# Substitutions in a nanobody against a DUF3088 protein

The target is the DUF3088 domain-containing protein from Novispirillum itersonii.

Target sequence: MARDILYLLHPAFASETGVRQFCPDCMIVEGLLATVPGLREGLDIRYVDFPRPRQAIVDFVGPEKQGCPLLIRDTPQGRTVTEDMTEILTCLVHAHGVPAARGRVVL

Starting nanobody, numbered sequentially rather than by an antibody scheme: EVQLVESGGGLVQAGGSLRLSCAASGFTSSILIDTWYRQAPGKEREWVAAISKDGTLYYADSVKGRFTISRDNSKNTVYLQMNSLKPEDTAVYYCNVALPLSGSTYIMYWGQGTQVTVSS

Co-folded model of the target and the binder:
Amino acid sequence: MARDILYLLHPAFASETGVRQFCPDCMIVEGLLATVPGLREGLDIRYVDFPRPRQAIVDFVGPEKQGCPLLIRDTPQGRTVTEDMTEILTCLVHAHGVPAARGRVVL
Amino acid sequence: EVQLVESGGGLVQAGGSLRLSCAASGFTSSILIDTWYRQAPGKEREWVAAISKDGTLYYADSVKGRFTISRDNSKNTVYLQMNSLKPEDTAVYYCNVALPLSGSTYIMYWGQGTQVTVSS
């Protein structure tokens, strides 16, 4: 069975101006992967480099949504693509056994 | 039900031109992005060109300057004008539309494909 795919930026990267940075939303996901039993095994985690175009994403789902974290799910209705962090967290809570994000996800 | 019907494929000599069409129906929402993909025998499907709702155009490097994507919103039809065709453009061409599902999430629908064959 194909697992849900979650694209993340590598934990440390250089911005377009050469400044070292990290993606805050990607780090929230890394924290969940580190603390929620079974979560990493239940997801297909894929890392991309900061510069656009992020070719692995473009080749897989087209150029429209390349932001990270990016959630891709194959459902009976078709392939869905989600960039919004609150929506991604909502999916992780309902489909992947993640505890509700305090102040972000309503049950 | 959402349906995409590609047409305009065929056999053409190298250096020639073809115009592909993709007619979309079965929905009431606006299309977020129209995309053309292609798949050559024995290869993975590859992205070719896209046009977003706001009119932004995207092209793969391999087709820039030769292919033009356009859309007629009154007909829900997207076009791919293919000029200066090369044998390596031989593939089944698929159209894809992204429709809003909820919030920022969209869902992708695929057409059946149309064959393009470029002879040397």
């Amino acid at each position: 069975m194909a697992r849900d795919i979650l694209y993340l930026l590598h934990p440390a990267f250089a911005s377009e101006t050469g400044v070292r940075q990290f993606c805050p939303d990607c780090m929230i996901v890394e924290g969940l992967l580190a603390t929620v039993p079974g979560l990493r095994e239940g997801l297909d985690i894929r890392y991309v480099d900061f510069p656009r175009p992020r070719q692995a994403i473009v080749d897989f789902v087209g150029p429209e949504k390349q932001g990270c974290p990016l959630l891709i799910r194959d459902t009976p209705q078709g392939r869905t693509v989600t960039e919004d962090m609150t929506e991604i967290l909502t999916c992780l809570v309902h489909a992947h056994g993640v505890p509700a994000a305090r102040g972000r996800v309503v049950l | 039900e959402v349906q995409l019907v590609e047409s305009g494929g065929g056999l053409v000599q190298a250096g020639g031109s073809l115009r592909l069409s993709c007619a979309a129906s079965g929905f009431t929402s606006s299309i977020l992005i129209d995309t053309w993909y292609r798949q050559a025998p024995g290869k993975e499907r590859e992205w070719v060109a896209a046009i977003s709702k706001d009119g932004t155009l995207y092209y793969a490097d391999s087709v820039k300057g030769r292919f033009t994507i356009s859309r007629d919103n009154s007909k829900n039809t997207v076009y791919l004008q293919m000029n200066s065709l090369k044998p390596e453009d031989t593939a089944v061409y698929y159209c894809n539309v992204a429709l809003p599902l909820s919030g920022s999430t969209y869902i992708m629908y695929w057409g059946q494909g149309t064959q393009v064959t470029v002879s040397s």

All structures and binding outcomes described here were computed, not measured.

1. The first step was S102->R in CDR3, where the serine only grazed target E87. Predicted binding was essentially unchanged, and the starting sequence remained the working design. Arginine also just brushed E87, forming no salt bridge despite the opposite charges.

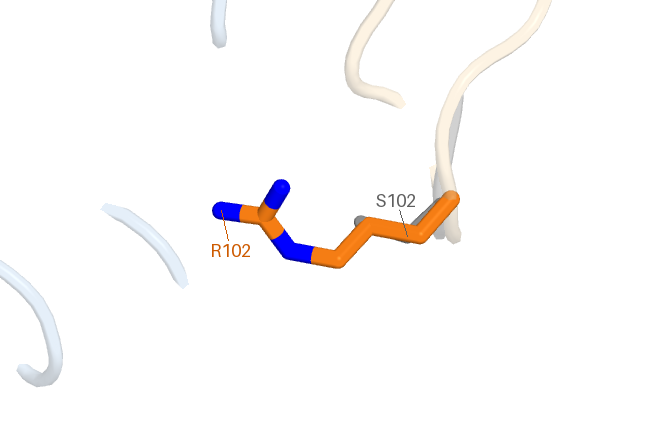
S102->R, with the old side chain gray and the new one orange; target residues are blue in close-ups, but none is near enough to appear here. These views use one predicted model apiece and draw its polar contacts as dashes; the text follows the consensus of the predictions, so the two can differ.

2. In I33->T + I107->F, the CDR1 isoleucine had rested against target E64, and the CDR3 isoleucine against target Q77, G78 and T80. The pair was expected to hurt and was dropped. The nanobody could not be placed with confidence, so no contacts explained the result or singled out either substitution.

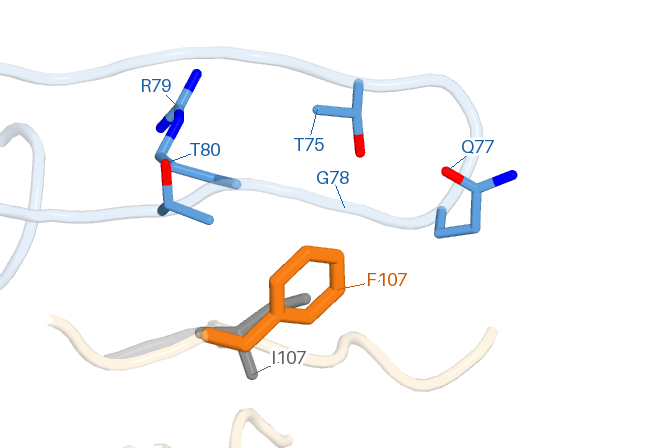
I107->F beside target T75, Q77, G78, R79 and T80.

3. I33->K + A50->N replaced two nonpolar side chains, one against target E64 and the other, in CDR2, against target P63. The modelled interface improved, and both substitutions entered the working design. K33 formed a salt bridge with E64 and a hydrogen bond to the target V61 backbone, while binder N50 and S52 hydrogen-bonded to E64. Giving this carboxylate polar partners probably outweighed losses such as the bond from binder Y37 to target G62, though the credit could not be divided between the two.

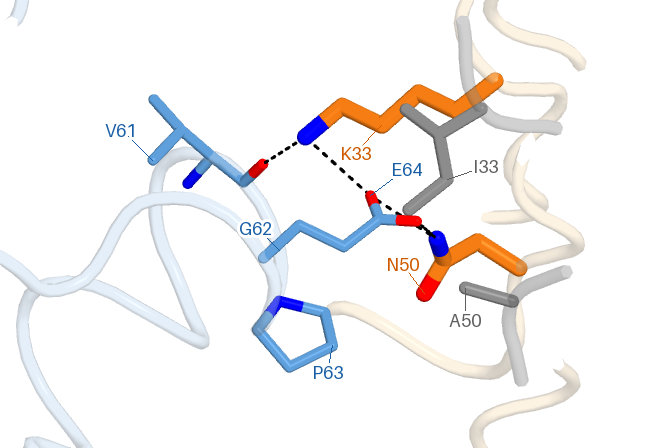
I33->K + A50->N with target V61, G62, P63 and E64.

4. I107->F came next on its own, at the isoleucine lying on target Q77, G78 and T80. Predicted binding was improved, and the phenylalanine was kept. It covered the same residues, its broad ring presumably fitting this loop-to-strand junction better, and binder W47 gained a backbone hydrogen bond to target D59. That cast suspicion on T33 in step 2, although the background had since changed.

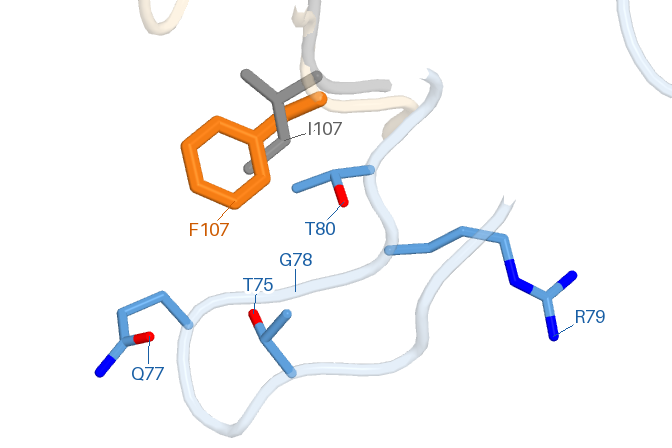
I107->F against target T75 and Q77 through T80.

5. M108->E changed a CDR3 methionine that touched target V61 and V81 and paired, backbone to backbone, with target R79. By the model, binding was about as likely as before, so methionine stayed. Glutamate preserved the backbone bond and added a salt bridge to R79, and binder E44 formed another with target R46. These gains may have been offset by losing the valine contacts and the bridge from binder K33 to target E64.

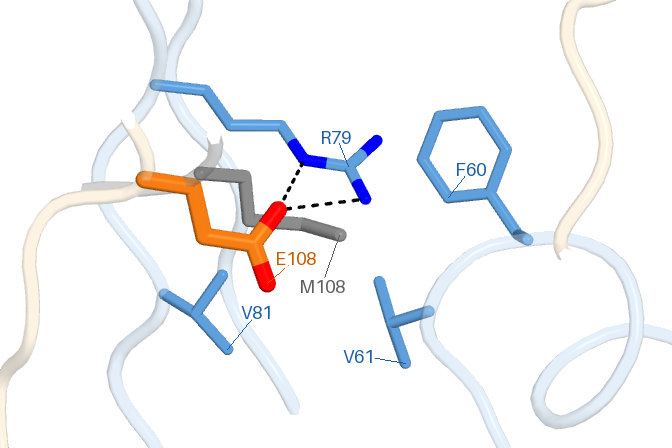
M108->E among target F60, V61, R79 and V81.

6. Y106->M replaced a CDR3 tyrosine that lay against target V81 and shared a backbone hydrogen bond with it. The modelled interface deteriorated sharply, and the substitution was discarded. Methionine retained both contacts and also reached target K65, so the local contacts did not explain the drop. Elsewhere, binder Y37 no longer rested on target F60, and binder W47 lost its bond to target D59.

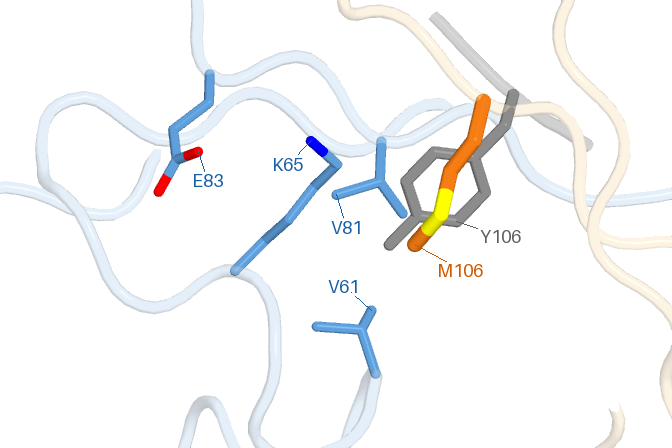
Y106->M with target V61, K65, V81 and E83.

7. S52->A removed the hydroxyl from a CDR2 serine that now made only marginal contact with target E64. The prediction hardly moved, and serine was retained. Alanine was just as peripheral, suggesting that the hydroxyl contributed little in this design.

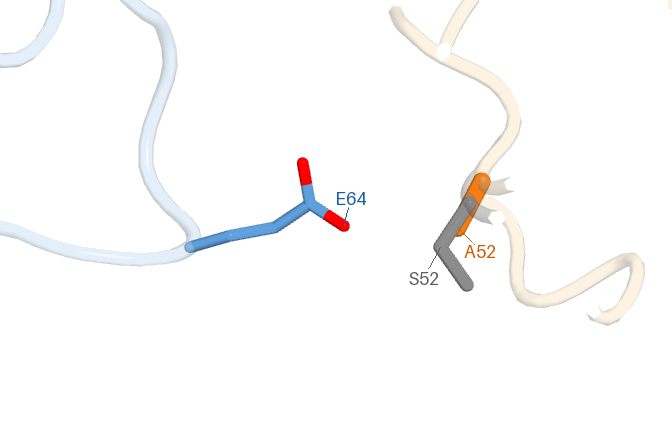
S52->A near target E64.

8. Y58->R + S104->R altered a CDR2 tyrosine resting on target P63 and E64, and a CDR3 serine hydrogen-bonded to target E87 and the backbone of E83 and D84. Predicted binding was reduced, and neither was adopted. R58 touched only E64 and R104 only D84, with no salt bridge from either. Losing the P63 contact, the serine's hydrogen bonds or both could have been responsible.

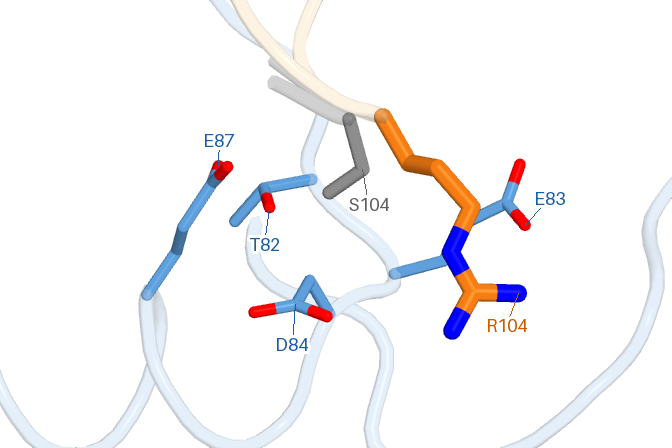
S104->R beside target T82, E83, D84 and E87.

9. T105->L exchanged a CDR3 threonine that sat on target T80 and hydrogen-bonded to target T82 and E87. The model made this variant far less likely to bind, and threonine stayed. No reliable binding arrangement emerged. Leucine is bulkier and has no hydroxyl, so it probably could not serve a site suited to a small polar group.

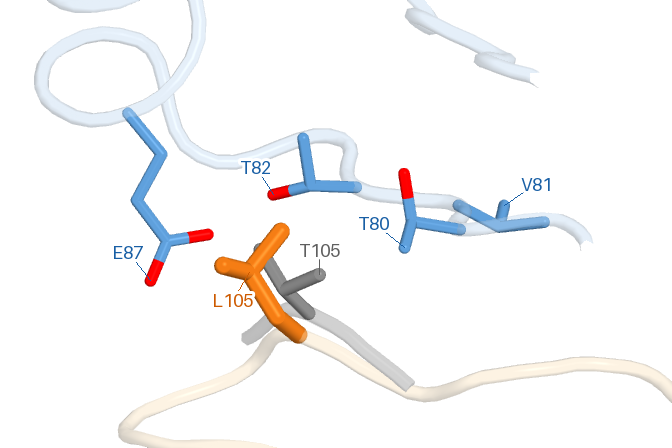
T105->L with target T80, V81, T82 and E87.

10. F107->Q put an amide in place of the ring covering target Q77, G78 and T80. It was expected to hurt, and the working design kept phenylalanine. Glutamine hydrogen-bonded to the Q77 backbone but no longer covered G78, and binder S104 lost contacts with target E83 and D84. The added bond apparently could not make up for the ring's packing surface.

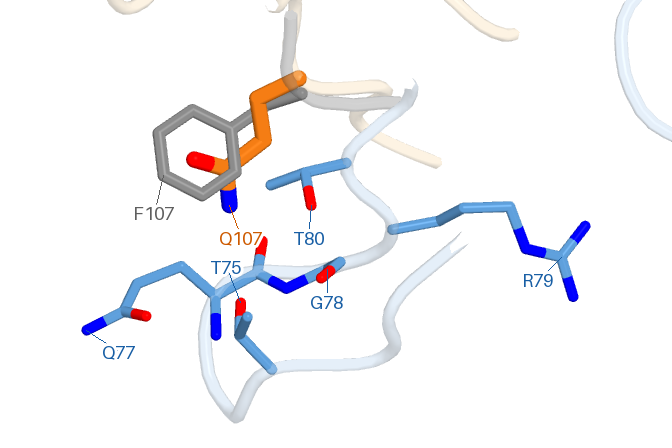
F107->Q alongside target T75 and Q77 through T80.

11. K33->T + M108->Q changed the lysine bonded to target E64 and the V61 backbone, along with the methionine touching target V61 and V81 and paired with R79. Predicted binding fell steeply, and the pair was rejected. The modelled complex was too uncertain to interpret. Both variants carrying T33 had behaved this way, which implicated the threonine without isolating it.

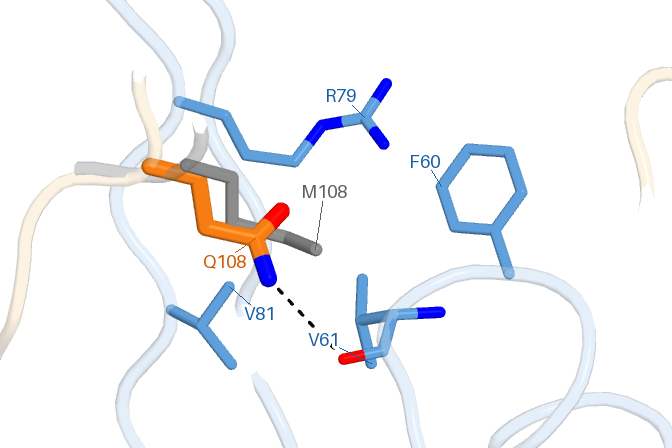
M108->Q near target F60, V61, R79 and V81.

12. F107->D returned to the ring over target Q77, G78 and T80. The modelled interface became much worse, so phenylalanine again remained. Aspartate scarcely reached target R79 and T80, and distant contacts disappeared, including the bridge from binder K33 to target E64. A short, charged side chain likely offered little packing while being costly to strip of water.

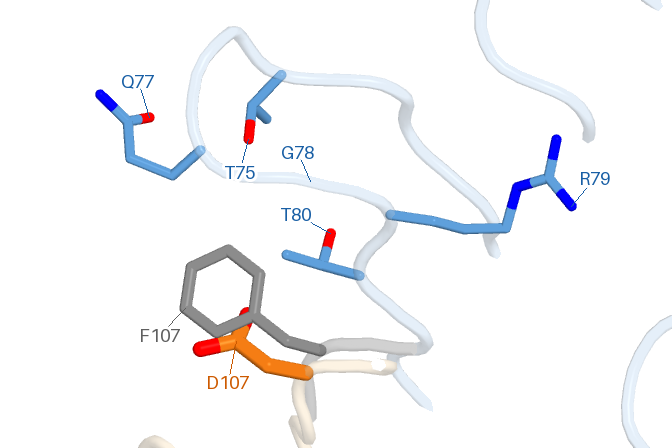
F107->D with target T75, Q77, G78, R79 and T80.

13. S104->R + M108->E replaced the serine bonded to target E83, D84 and E87, and the methionine on target V61 and V81. Together they were expected to help, and both joined the working design. R104 lay against E83 and made a backbone hydrogen bond to target K65. E108 kept the backbone pairing with target R79, added a salt bridge to it and touched V81. Framework Y37 and E44 also engaged target R79 and R46, respectively. Since E108 alone had been neutral in step 5, arginine appeared to help in its company, perhaps by complementing the acidic loop.

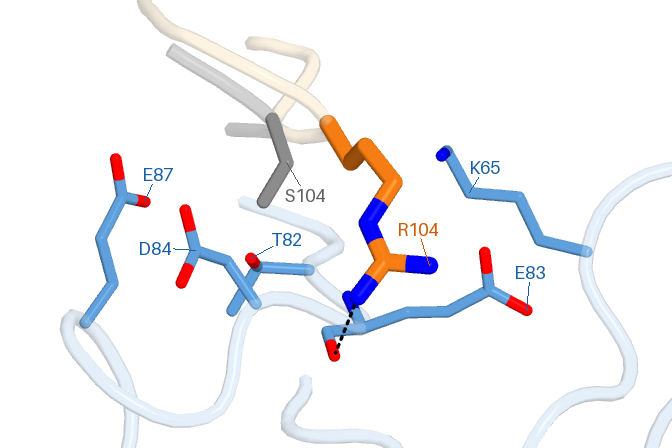
S104->R among target K65, T82, E83, D84 and E87.

14. S102->M + E108->Q removed a serine now hydrogen-bonded to target E87 and the glutamate bridged to target R79. Predicted binding was greatly reduced, and both were set aside. M102 only skimmed E87, while Q108 kept the backbone pairing and bonded to the target F60 backbone but lost the salt bridge. Either loss may have mattered, and new bridges from binder K33 and R104 to target E64 and D84 evidently did not compensate.

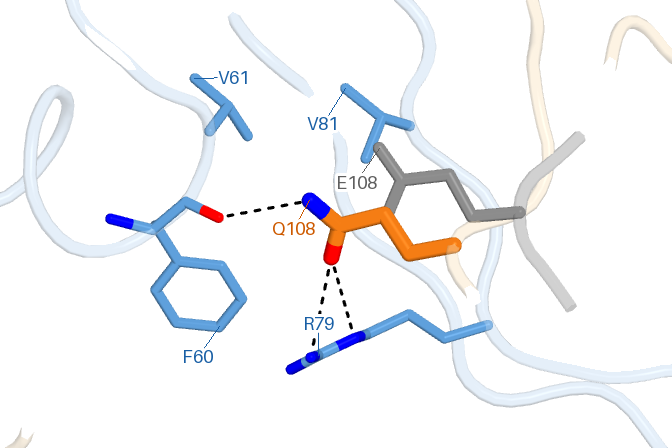
E108->Q beside target F60, V61, R79 and V81.

15. Y106->M + E108->F changed the two residues paired with the backbone of target V81 and R79, whose side chains touched target K65 and R79, respectively. Binding became far less likely, by the model, and the working design stood. There was no trustworthy structure to inspect. M106 had been unfavorable alone in step 6, so the drop could not be assigned to phenylalanine.

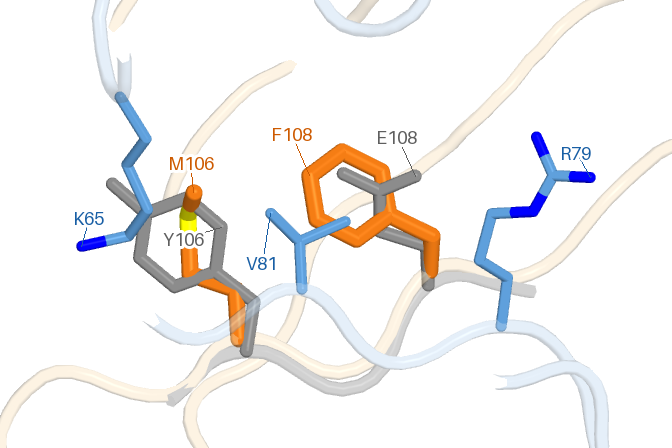
Y106->M + E108->F with target K65, R79 and V81.

16. Y106->T shortened the residue that leaned on target K65 and paired with the target V81 backbone. The modelled interface improved, and threonine was carried forward. Only the backbone bond remained, so no new contact at this position explained the gain. Threonine, like tyrosine, favors an extended strand more than methionine does, and may have supported the pairing with less bulk to accommodate.

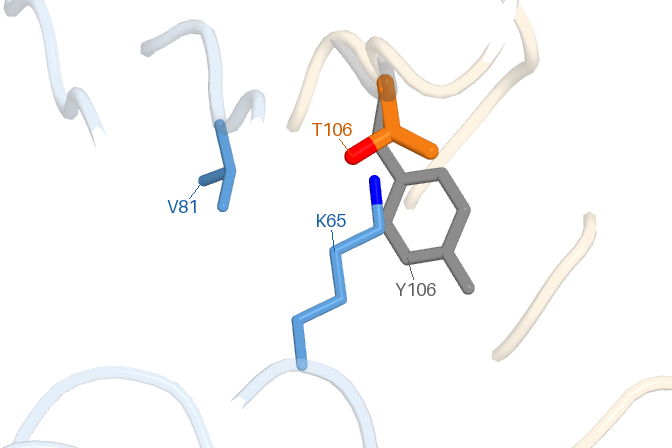
Y106->T next to target K65 and V81.

The best design overall carried I33->K + A50->N + S104->R + Y106->T + I107->F + M108->E, and its predicted binding was far better than that of the start, with a confidently modelled interface.

Final sequence: EVQLVESGGGLVQAGGSLRLSCAASGFTSSILKDTWYRQAPGKEREWVANISKDGTLYYADSVKGRFTISRDNSKNTVYLQMNSLKPEDTAVYYCNVALPLSGRTTFEYWGQGTQVTVSS

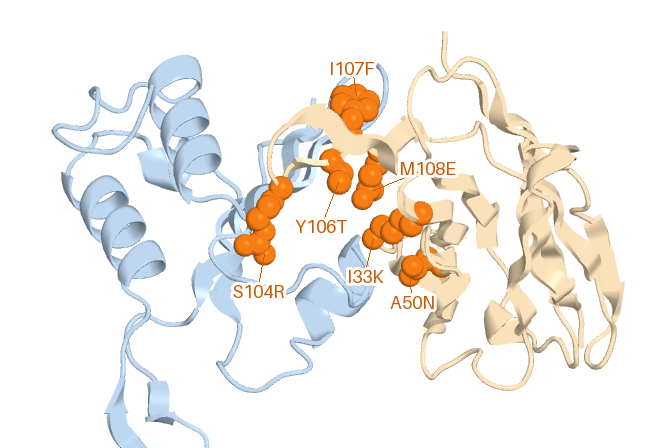
The whole final complex, with the target pale blue, the binder pale orange and side chains that differ from the start as orange spheres.

The predictions favor a CDR3 that runs along the target's R79 to T82 strand, held by backbone bonds from binder positions 106 and 108. Along that stretch they prefer threonine at 105 to bond with target T82 and E87, a compact strand-forming residue at 106, and an aromatic ring at 107 over target T75 and Q77 to T80. They also favor binder R104 and E108 together, which in the final model formed salt bridges with target E83 and R79.

Outside CDR3, they favor the polar pair K33 and N50 near target E64, although K33 made no clear contact in the final model. Binder W47 and Y58 supplied aromatic packing on target P63, and binder Y37 and E44 gave polar partners to target R79 and R46, though none of these four was varied alone. The predictions argue against leucine at 105, methionine at 106, and glutamine or aspartate at 107. Threonine at 33, arginine at 58, methionine at 102, and glutamine or phenylalanine at 108 are less certain liabilities, having appeared only in pairs.